Client: My target is serine acetyltransferase from Coriobacteriia. The site is a mostly helical, largely hydrophobic surface with a few charged residues.

Target sequence: MNECFKLYKAAHACTKGPKFVRPLAGVFRHLSQFLFACHIGSQAEIGDGCLFQHNGVGCVISEKAVIGKNCEFYQHVTVGTLRGGVPIIEDDVSIGANAVLLGNIVIHKGAKIGAGAVVLCDVPESATAVGVPARIIMTSEM

Starting minibinder: SEADELFALLSEEERERYRRRMRAEIRALLKTGAVTEAQVRTKEFREAIRRMKRVYAEAMLKMERN

The predicted pose of the binder on its target:
């Protein structure tokens, strides 16, 4: 179920190892693309407990991304660069299928990103972002 | 090893697909000079490859099988 994340962890460990082991990070990433059609940047910092539904099929996570603990990613999520910045995603964030998060933004703890949303602004703690471009819904009972 | 035990449970087609892919990946690294033949033989390199074999075997064993 979460084998893509195991490959990411192995790839990430290679980036922290001796210089001659570092090229293997790319091999782990290629294997994830081969097996799951999933691209998670090997240098991305991703906390424990994250779950990539459907083994992250169609996901693209930038090498520069910083992601907290216990986040959930559905299929076809993009976390990418805009104007040199990449999103910071805090703990306990849930990101719906086909969402696109770009640029120097912060997705605060417990936020929920609606399916198909294009998020170009910060999302407050426990808030929900939906739509293209995303707007913030501060409903506490979602 | 656990990786070898899990890998042995795969079909010959699944095992050969992995081997063919891995040979291609390592050959590419050698061709570009990213690694040397000596480096491929190191304990660290072999351990990383074994970990990769384990994840592949786990993934294949979890897929629907007929």
């Amino acid at each position: 179920m979460n084998e893509c994340f195991k490959l990411y962890k192995a790839a990430h460990a290679c980036t922290k190892g001796p210089k001659f082991v570092r090229p293997l990070a790319g091999v782990f990433r290629h294997l994830s693309q081969f097996l799951f059609a999933c691209h998670i940047g090997s240098q991305a910092e991703i906390g424990d407990g994250c779950l990539f539904q459907h083994n992250g099929v169609g996901c693209v996570i930038s090498e520069k991304a910083v992601i907290g603990k216990n986040c959930e990613f559905y299929q076809h999520v993009t976390v990418g660069t805009l104007r040199g910045g990449v999103p910071i995603i805090e703990d306990d964030v849930s990101i719906g299928a086909n969402a696109v998060l770009l640029g120097n933004i912060v997705i605060h703890k417990g936020a929920k990103i609606g399916a198909g949303a294009v998020v170009l602004c910060d999302v407050p703690e426990s808030a929900t972002a939906v739509g293209v471009p995303a707007r913030i819904i501060m409903t506490s009972e979602m | 090893s656990e990786a070898d035990e899990l890998f042995a449970l795969l079909s010959e087609e699944e095992r050969e697909r992995y081997r063919r892919r891995m040979r291609a990946e390592i050959r590419a690294l050698l061709k570009t000079g990213a690694v040397t033949e000596a480096q491929v033989r190191t304990k660290e390199f072999r351990e990383a490859i074994r970990r990769m074999k384990r994840v592949y075997a786990e993934a294949m064993l979890k897929m629907e099988r007929n």

Consultant: All structures and outcomes here are computed predictions, untested by experiment. Each variant mutates the binder, building on the current lead, the best design so far.

Client: Gln39, in binder helix 3, rests against target Phe20. Estimate whether Gln39→Leu improves, impairs or maintains binding.

Consultant: It likely impairs it, and the binder can no longer be placed reliably. Leucine ordinarily suits an aromatic neighbor, so the contacts don't explain the loss.

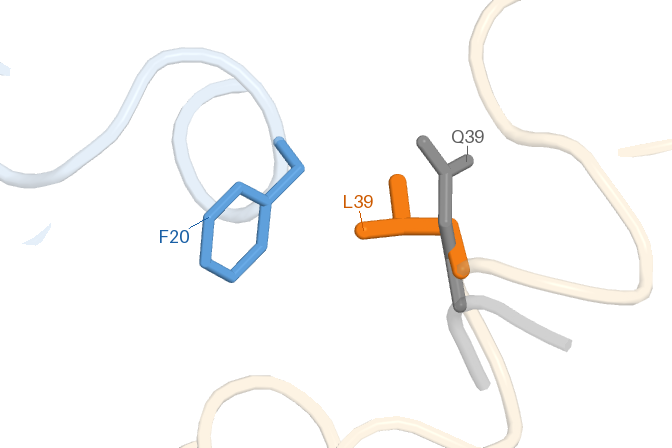
Gln39→Leu beside target Phe20, with the old side chain gray, the new one orange and target residues blue. Only one of the repeated predictions is pictured each time, with dashes for its possible hydrogen bonds; the text counts only contacts that most of the models share.

Client: Tyr56, in binder helix 4, lies against target Leu31 and Leu35. Does Tyr56→Asp weaken binding?

Consultant: Yes, it is predicted to, leaving the binding mode uncertain. Burying a charge against leucines is probably costly.

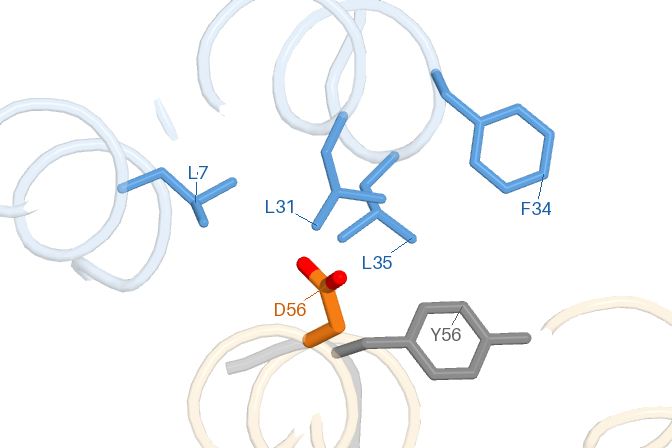
Tyr56→Asp overlaid on the earlier pose, near target Leu31, Phe34 and Leu35.

Client: Arg51, in the same helix, touches target Ala10. Which direction does binding move with Arg51→Met?

Consultant: Upward, by prediction, making this the current lead. Methionine keeps the Ala10 contact and may fit there more easily than arginine's broad tip.

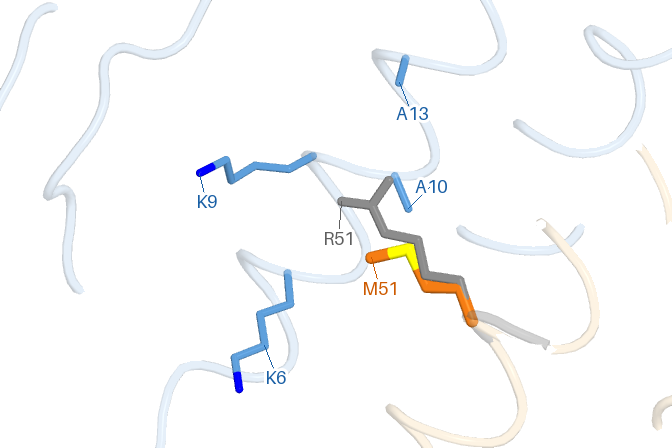
Arg51→Met near target Lys6, Lys9, Ala10 and Ala13.

Client: Binder Met52, next along, meets target Leu24, Val27, Phe28 and Leu31. Is Met52→Ala better, worse or the same as the current lead?

Consultant: About the same in predicted binding, so methionine stays. Alanine reaches only Phe28, suggesting that the other contacts add little overall.

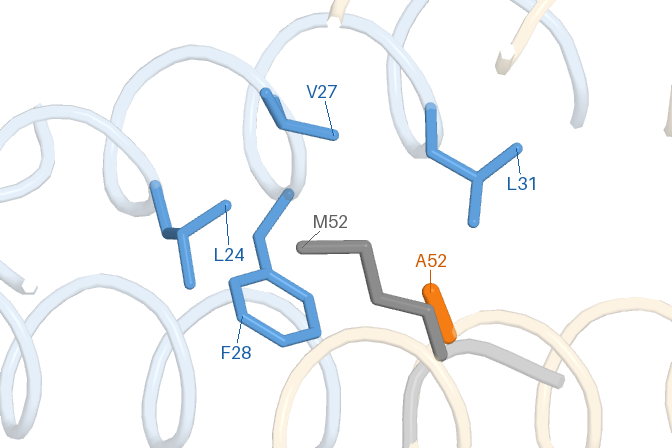
Met52→Ala among target Leu24, Val27, Phe28 and Leu31.

Client: Val35, in a binder loop, touches target Pro23. Would Val35→Arg improve, impair or maintain binding?

Consultant: It likely impairs it severely, and no dependable complex emerges. A long, charged side chain presumably suits this small nonpolar contact poorly.

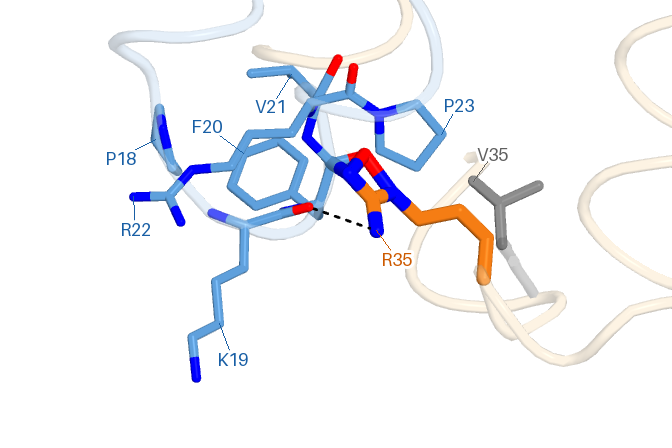
Val35→Arg beside the target stretch from Pro18 to Pro23.

Client: Leu29, in binder helix 2, also meets target Pro23. Does Leu29→Met weaken binding?

Consultant: Yes, predicted binding falls and the binder's placement becomes doubtful. Both residues are hydrophobic, so leucine's branched shape may matter.

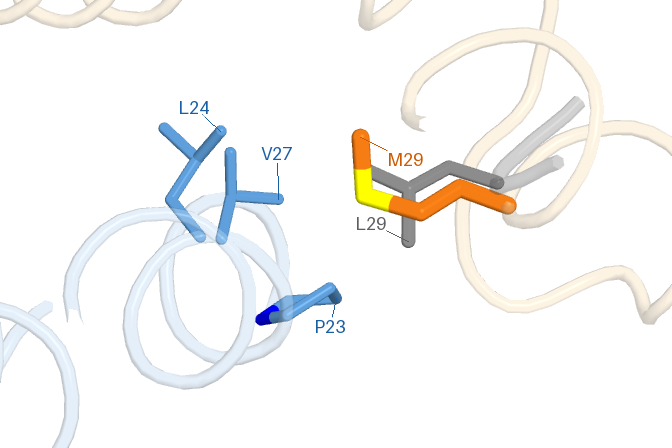
Leu29→Met near target Pro23, Leu24 and Val27.

Client: Glu25, in that helix too, contacts target Val27 and hydrogen-bonds to target His30. Which way does binding move with Glu25→Tyr?

Consultant: Sharply downward in the prediction, with no trustworthy arrangement of the pair. The bulky ring probably cannot reproduce glutamate's bond to the histidine.

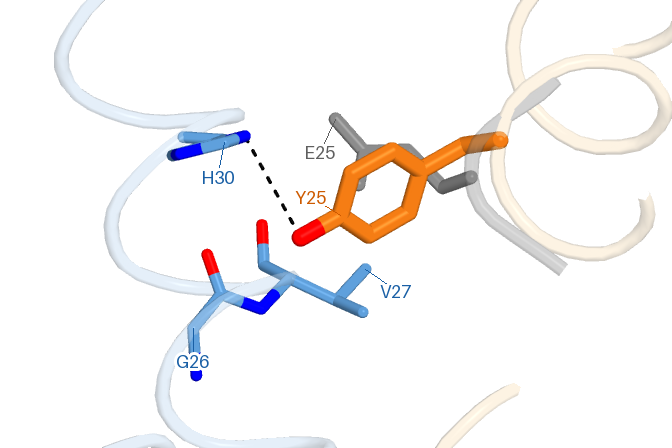
Glu25→Tyr beside target Gly26, Val27 and His30.

Client: Met63, in binder helix 4, leans on target Phe36. Is Met63→Arg better, worse or the same?

Consultant: Better, as modelled, and it joins the current lead. Arginine trades that packing for a hydrogen bond to the backbone of target Leu35, which may anchor this end of the binder.

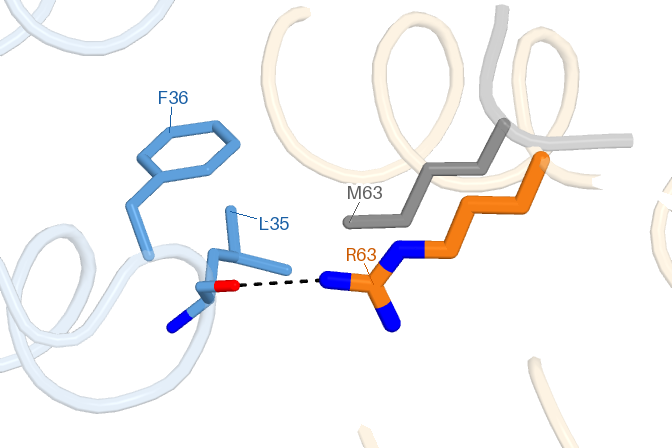
Met63→Arg beside target Leu35 and Phe36.

Client: Ala48, in binder helix 4, touches target Phe28. Estimate how Ala48→Ile affects binding.

Consultant: It likely improves it, so it is carried forward. Isoleucine keeps Phe28 and adds target Val21 and Leu24, apparently filling hydrophobic space that alanine leaves empty.

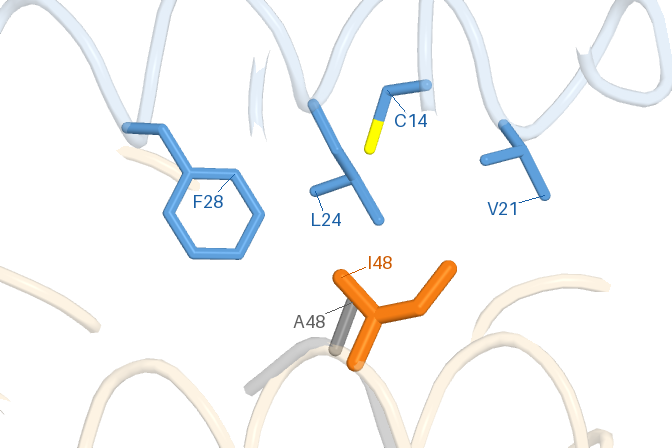
Ala48→Ile among target Cys14, Val21, Leu24 and Phe28.

Client: Binder Met51 now rests on target Phe28. Does Met51→Lys weaken binding?

Consultant: No, it is predicted to strengthen it, and lysine is kept. It only grazes Phe28, so contacts don't explain the gain. This also argues against positive charge being arginine's drawback here.

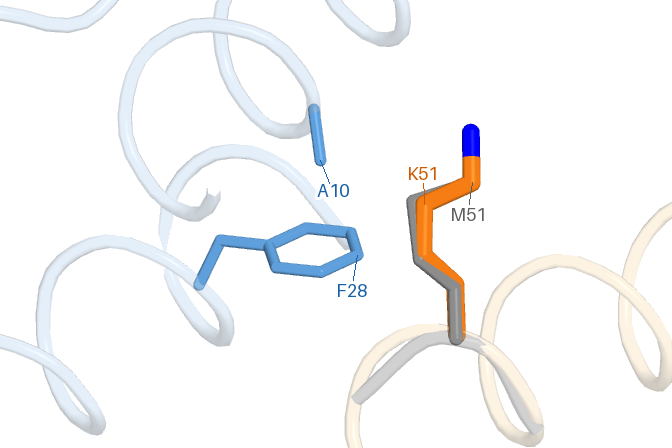
Met51→Lys near target Ala10 and Phe28.

Client: Binder Glu25 meets target Val27 and His30, binder loop residue Thr42 brushes target Phe20, and binder Met52 covers target Leu24, Val27 and Phe28. Where does binding go with Glu25→Tyr + Thr42→Tyr + Met52→Leu?

Consultant: Far downward, by prediction, with the docking unresolved. Glu25→Tyr is damaging alone and could account for this; the other mutations cannot be judged separately.

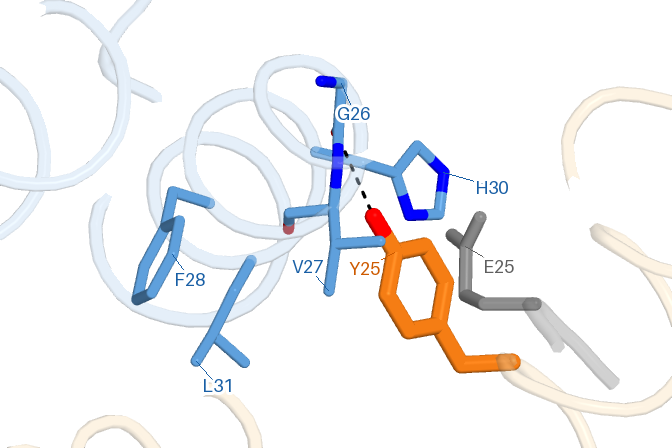
Glu25→Tyr in the combined variant, near target Val27, His30 and Leu31.

Client: Tyr18, in binder helix 2, has no lasting contact with the target. How does Tyr18→Phe compare with the current lead?

Consultant: It is predicted to be worse. Phenylalanine makes no consistent contact either, although binder Glu44 now meets target Phe20. The interface offers no clear explanation.

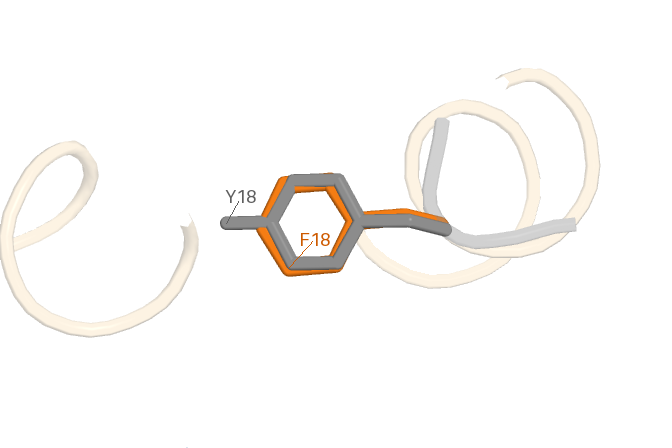
Tyr18→Phe, with no target residue close enough to draw.

Client: Binder Leu29 still touches target Pro23. On the current lead, does Leu29→Met improve, impair or maintain binding?

Consultant: It likely impairs it greatly, even though methionine reaches target Leu24 and Val27 as well as Pro23. Wider contact need not mean better fit, and methionine's flexibility may carry a cost.

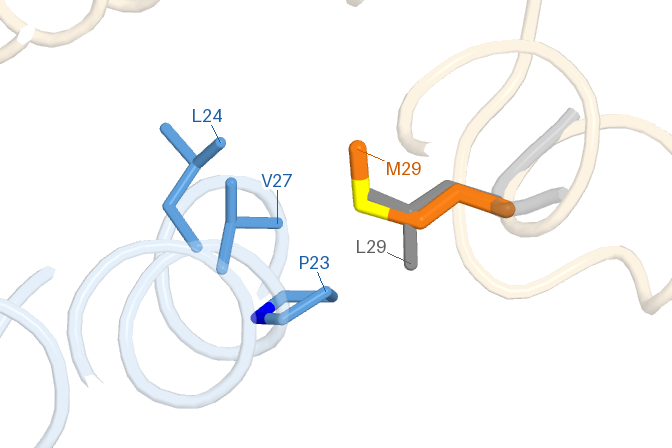
Leu29→Met beside target Pro23, Leu24 and Val27.

Client: Arg21, in binder helix 2, contacts target Phe34. In binder helix 4, Glu44 skims target Phe20 and Ala59 meets target Phe36. Does Arg21→Met + Glu44→Leu + Ala59→Val weaken binding?

Consultant: No, predicted binding strengthens, and all three enter the current lead. Met21 lies against target Leu31 and Phe34, Leu44 against target Pro18 and Val21, and Val59 against target Glu3, Leu35 and Phe36. Binder Met52 regains target Leu31, while target Glu3 loses its contact with binder Val55 and its closeness to the like-charged binder Glu58. Broader hydrophobic coverage plausibly helps, but no single mutation can take the credit.

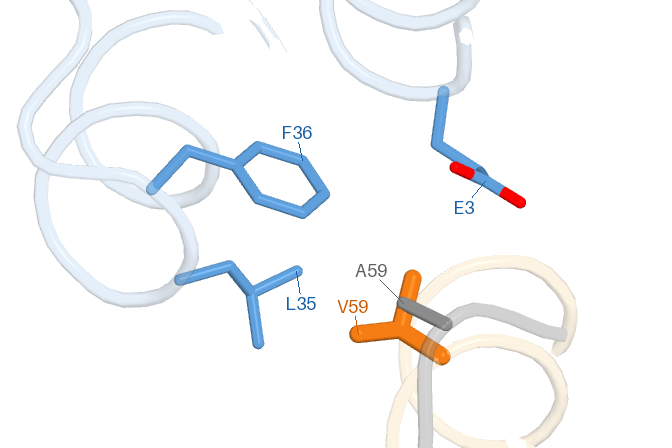
Ala59→Val beside target Glu3, Leu35 and Phe36.

Client: With binder Leu29 against target Pro23, which direction does Leu29→Arg move binding?

Consultant: Steeply downward, as computed, with no well-defined complex. Arginine is flexible like methionine and also charged, probably a poor match for this nonpolar spot.

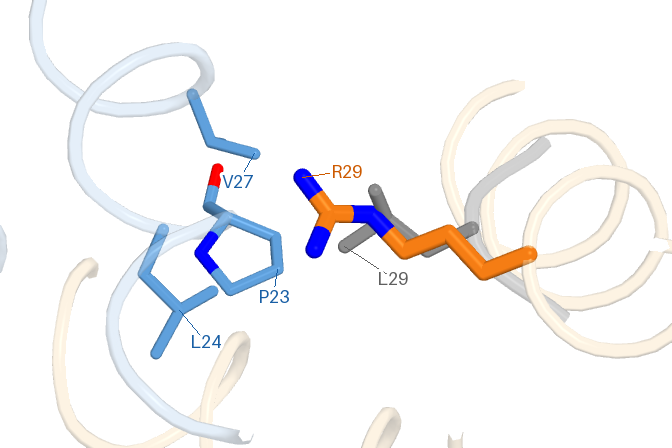
Leu29→Arg overlaid on the earlier pose, near target Pro23, Leu24 and Val27.

Client: Ile49, in binder helix 4, just reaches target Leu24. Is Ile49→Trp better, worse or the same?

Consultant: About the same by prediction, so isoleucine stays. Tryptophan settles against target Leu24 and Val27, but binder Leu29 loses target Pro23, so gain and loss may cancel.

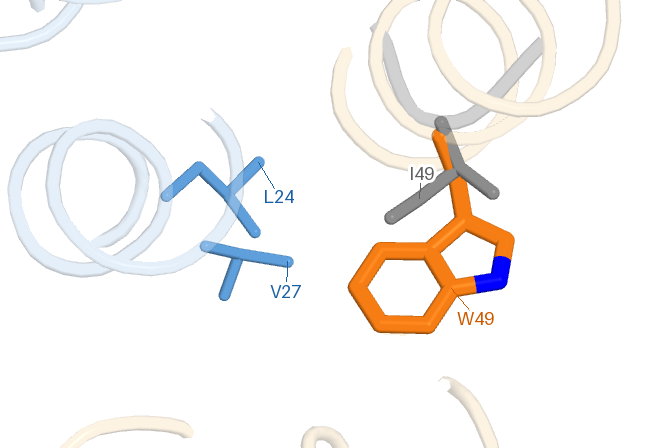
Ile49→Trp beside target Leu24 and Val27.

Client: Met22, in binder helix 2, touches target Val27; binder Val35 grazes target Phe20 and Pro23; and Lys62, in binder helix 4, forms a salt bridge with target Glu3. Estimate the effect of Met22→Leu + Val35→Ala + Lys62→His.

Consultant: It likely impairs binding badly, leaving the binder's position unclear. Mostly neutral histidine would probably forfeit the salt bridge, though either other mutation could contribute.

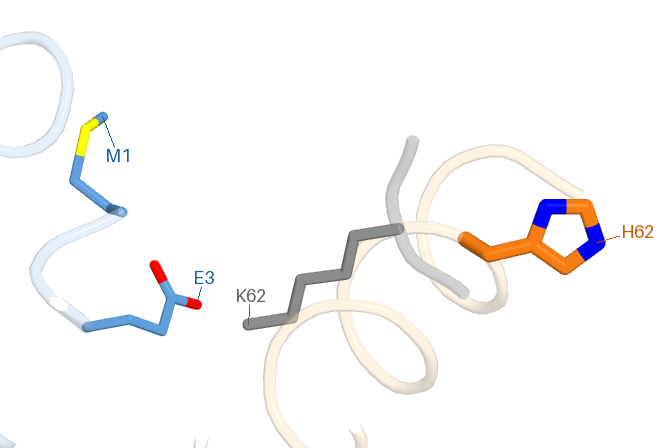
Lys62→His overlaid on the earlier pose, near target Met1 and Glu3.

Client: Binder Ile48 nestles among target Val21, Leu24 and Phe28. Does Ile48→Ser weaken binding?

Consultant: Yes, it is expected to. Serine retains only Phe28, as alanine does, which supports the idea that this position needs hydrophobic bulk.

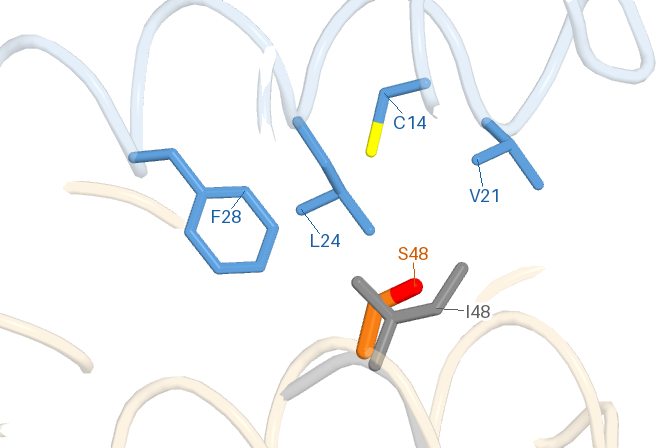
Ile48→Ser among target Cys14, Val21, Leu24 and Phe28.

Client: Which design is best overall?

Consultant: The one carrying Arg21→Met + Glu44→Leu + Ala48→Ile + Arg51→Lys + Ala59→Val + Met63→Arg. It is predicted to bind far better than the start, with a confidently modelled interface.

Its sequence: SEADELFALLSEEERERYRRMMRAEIRALLKTGAVTEAQVRTKLFREIIRKMKRVYAEVMLKRERN

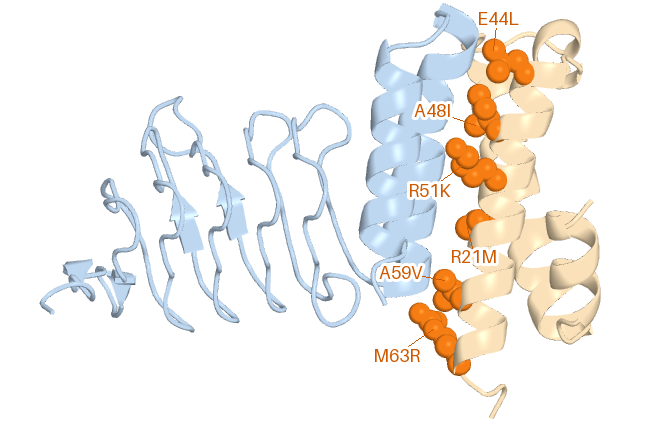
The final complex, with the target pale blue, the binder pale orange and side chains that differ from the start as orange spheres.

Client: What does this target want from a binder?

Consultant: The predictions favor a hydrophobic face with polar anchors. Binder helix 4 supplies much of that face: bulky Ile48 against target Val21, Leu24 and Phe28, aromatic Tyr56 against target Leu35, and the unvaried Phe45 against target Phe20 and Leu24. Nonpolar Met21, Leu44 and Val59 on the binder are favored as a group. Around target Phe20 and Pro23, the preferred binder residues are Leu29, Val35 and Gln39.

For anchors, the predictions favor binder Glu25 bonding to target His30 and binder Arg63 bonding to the backbone of target Leu35. The best design also keeps salt bridges from binder Glu58 and Lys62 to target Lys6 and Glu3, respectively, though neither is tested alone. Lysine at binder position 51 and tyrosine at 18 are preferred for unclear reasons.

In the binder, the predictions argue against arginine at 29 or 35, aspartate at 56, tyrosine at 25 and small residues at 48. Hydrophobicity alone is not enough: methionine at 29 and leucine at 39 lower predicted binding, and tryptophan at 49 brings no clear gain.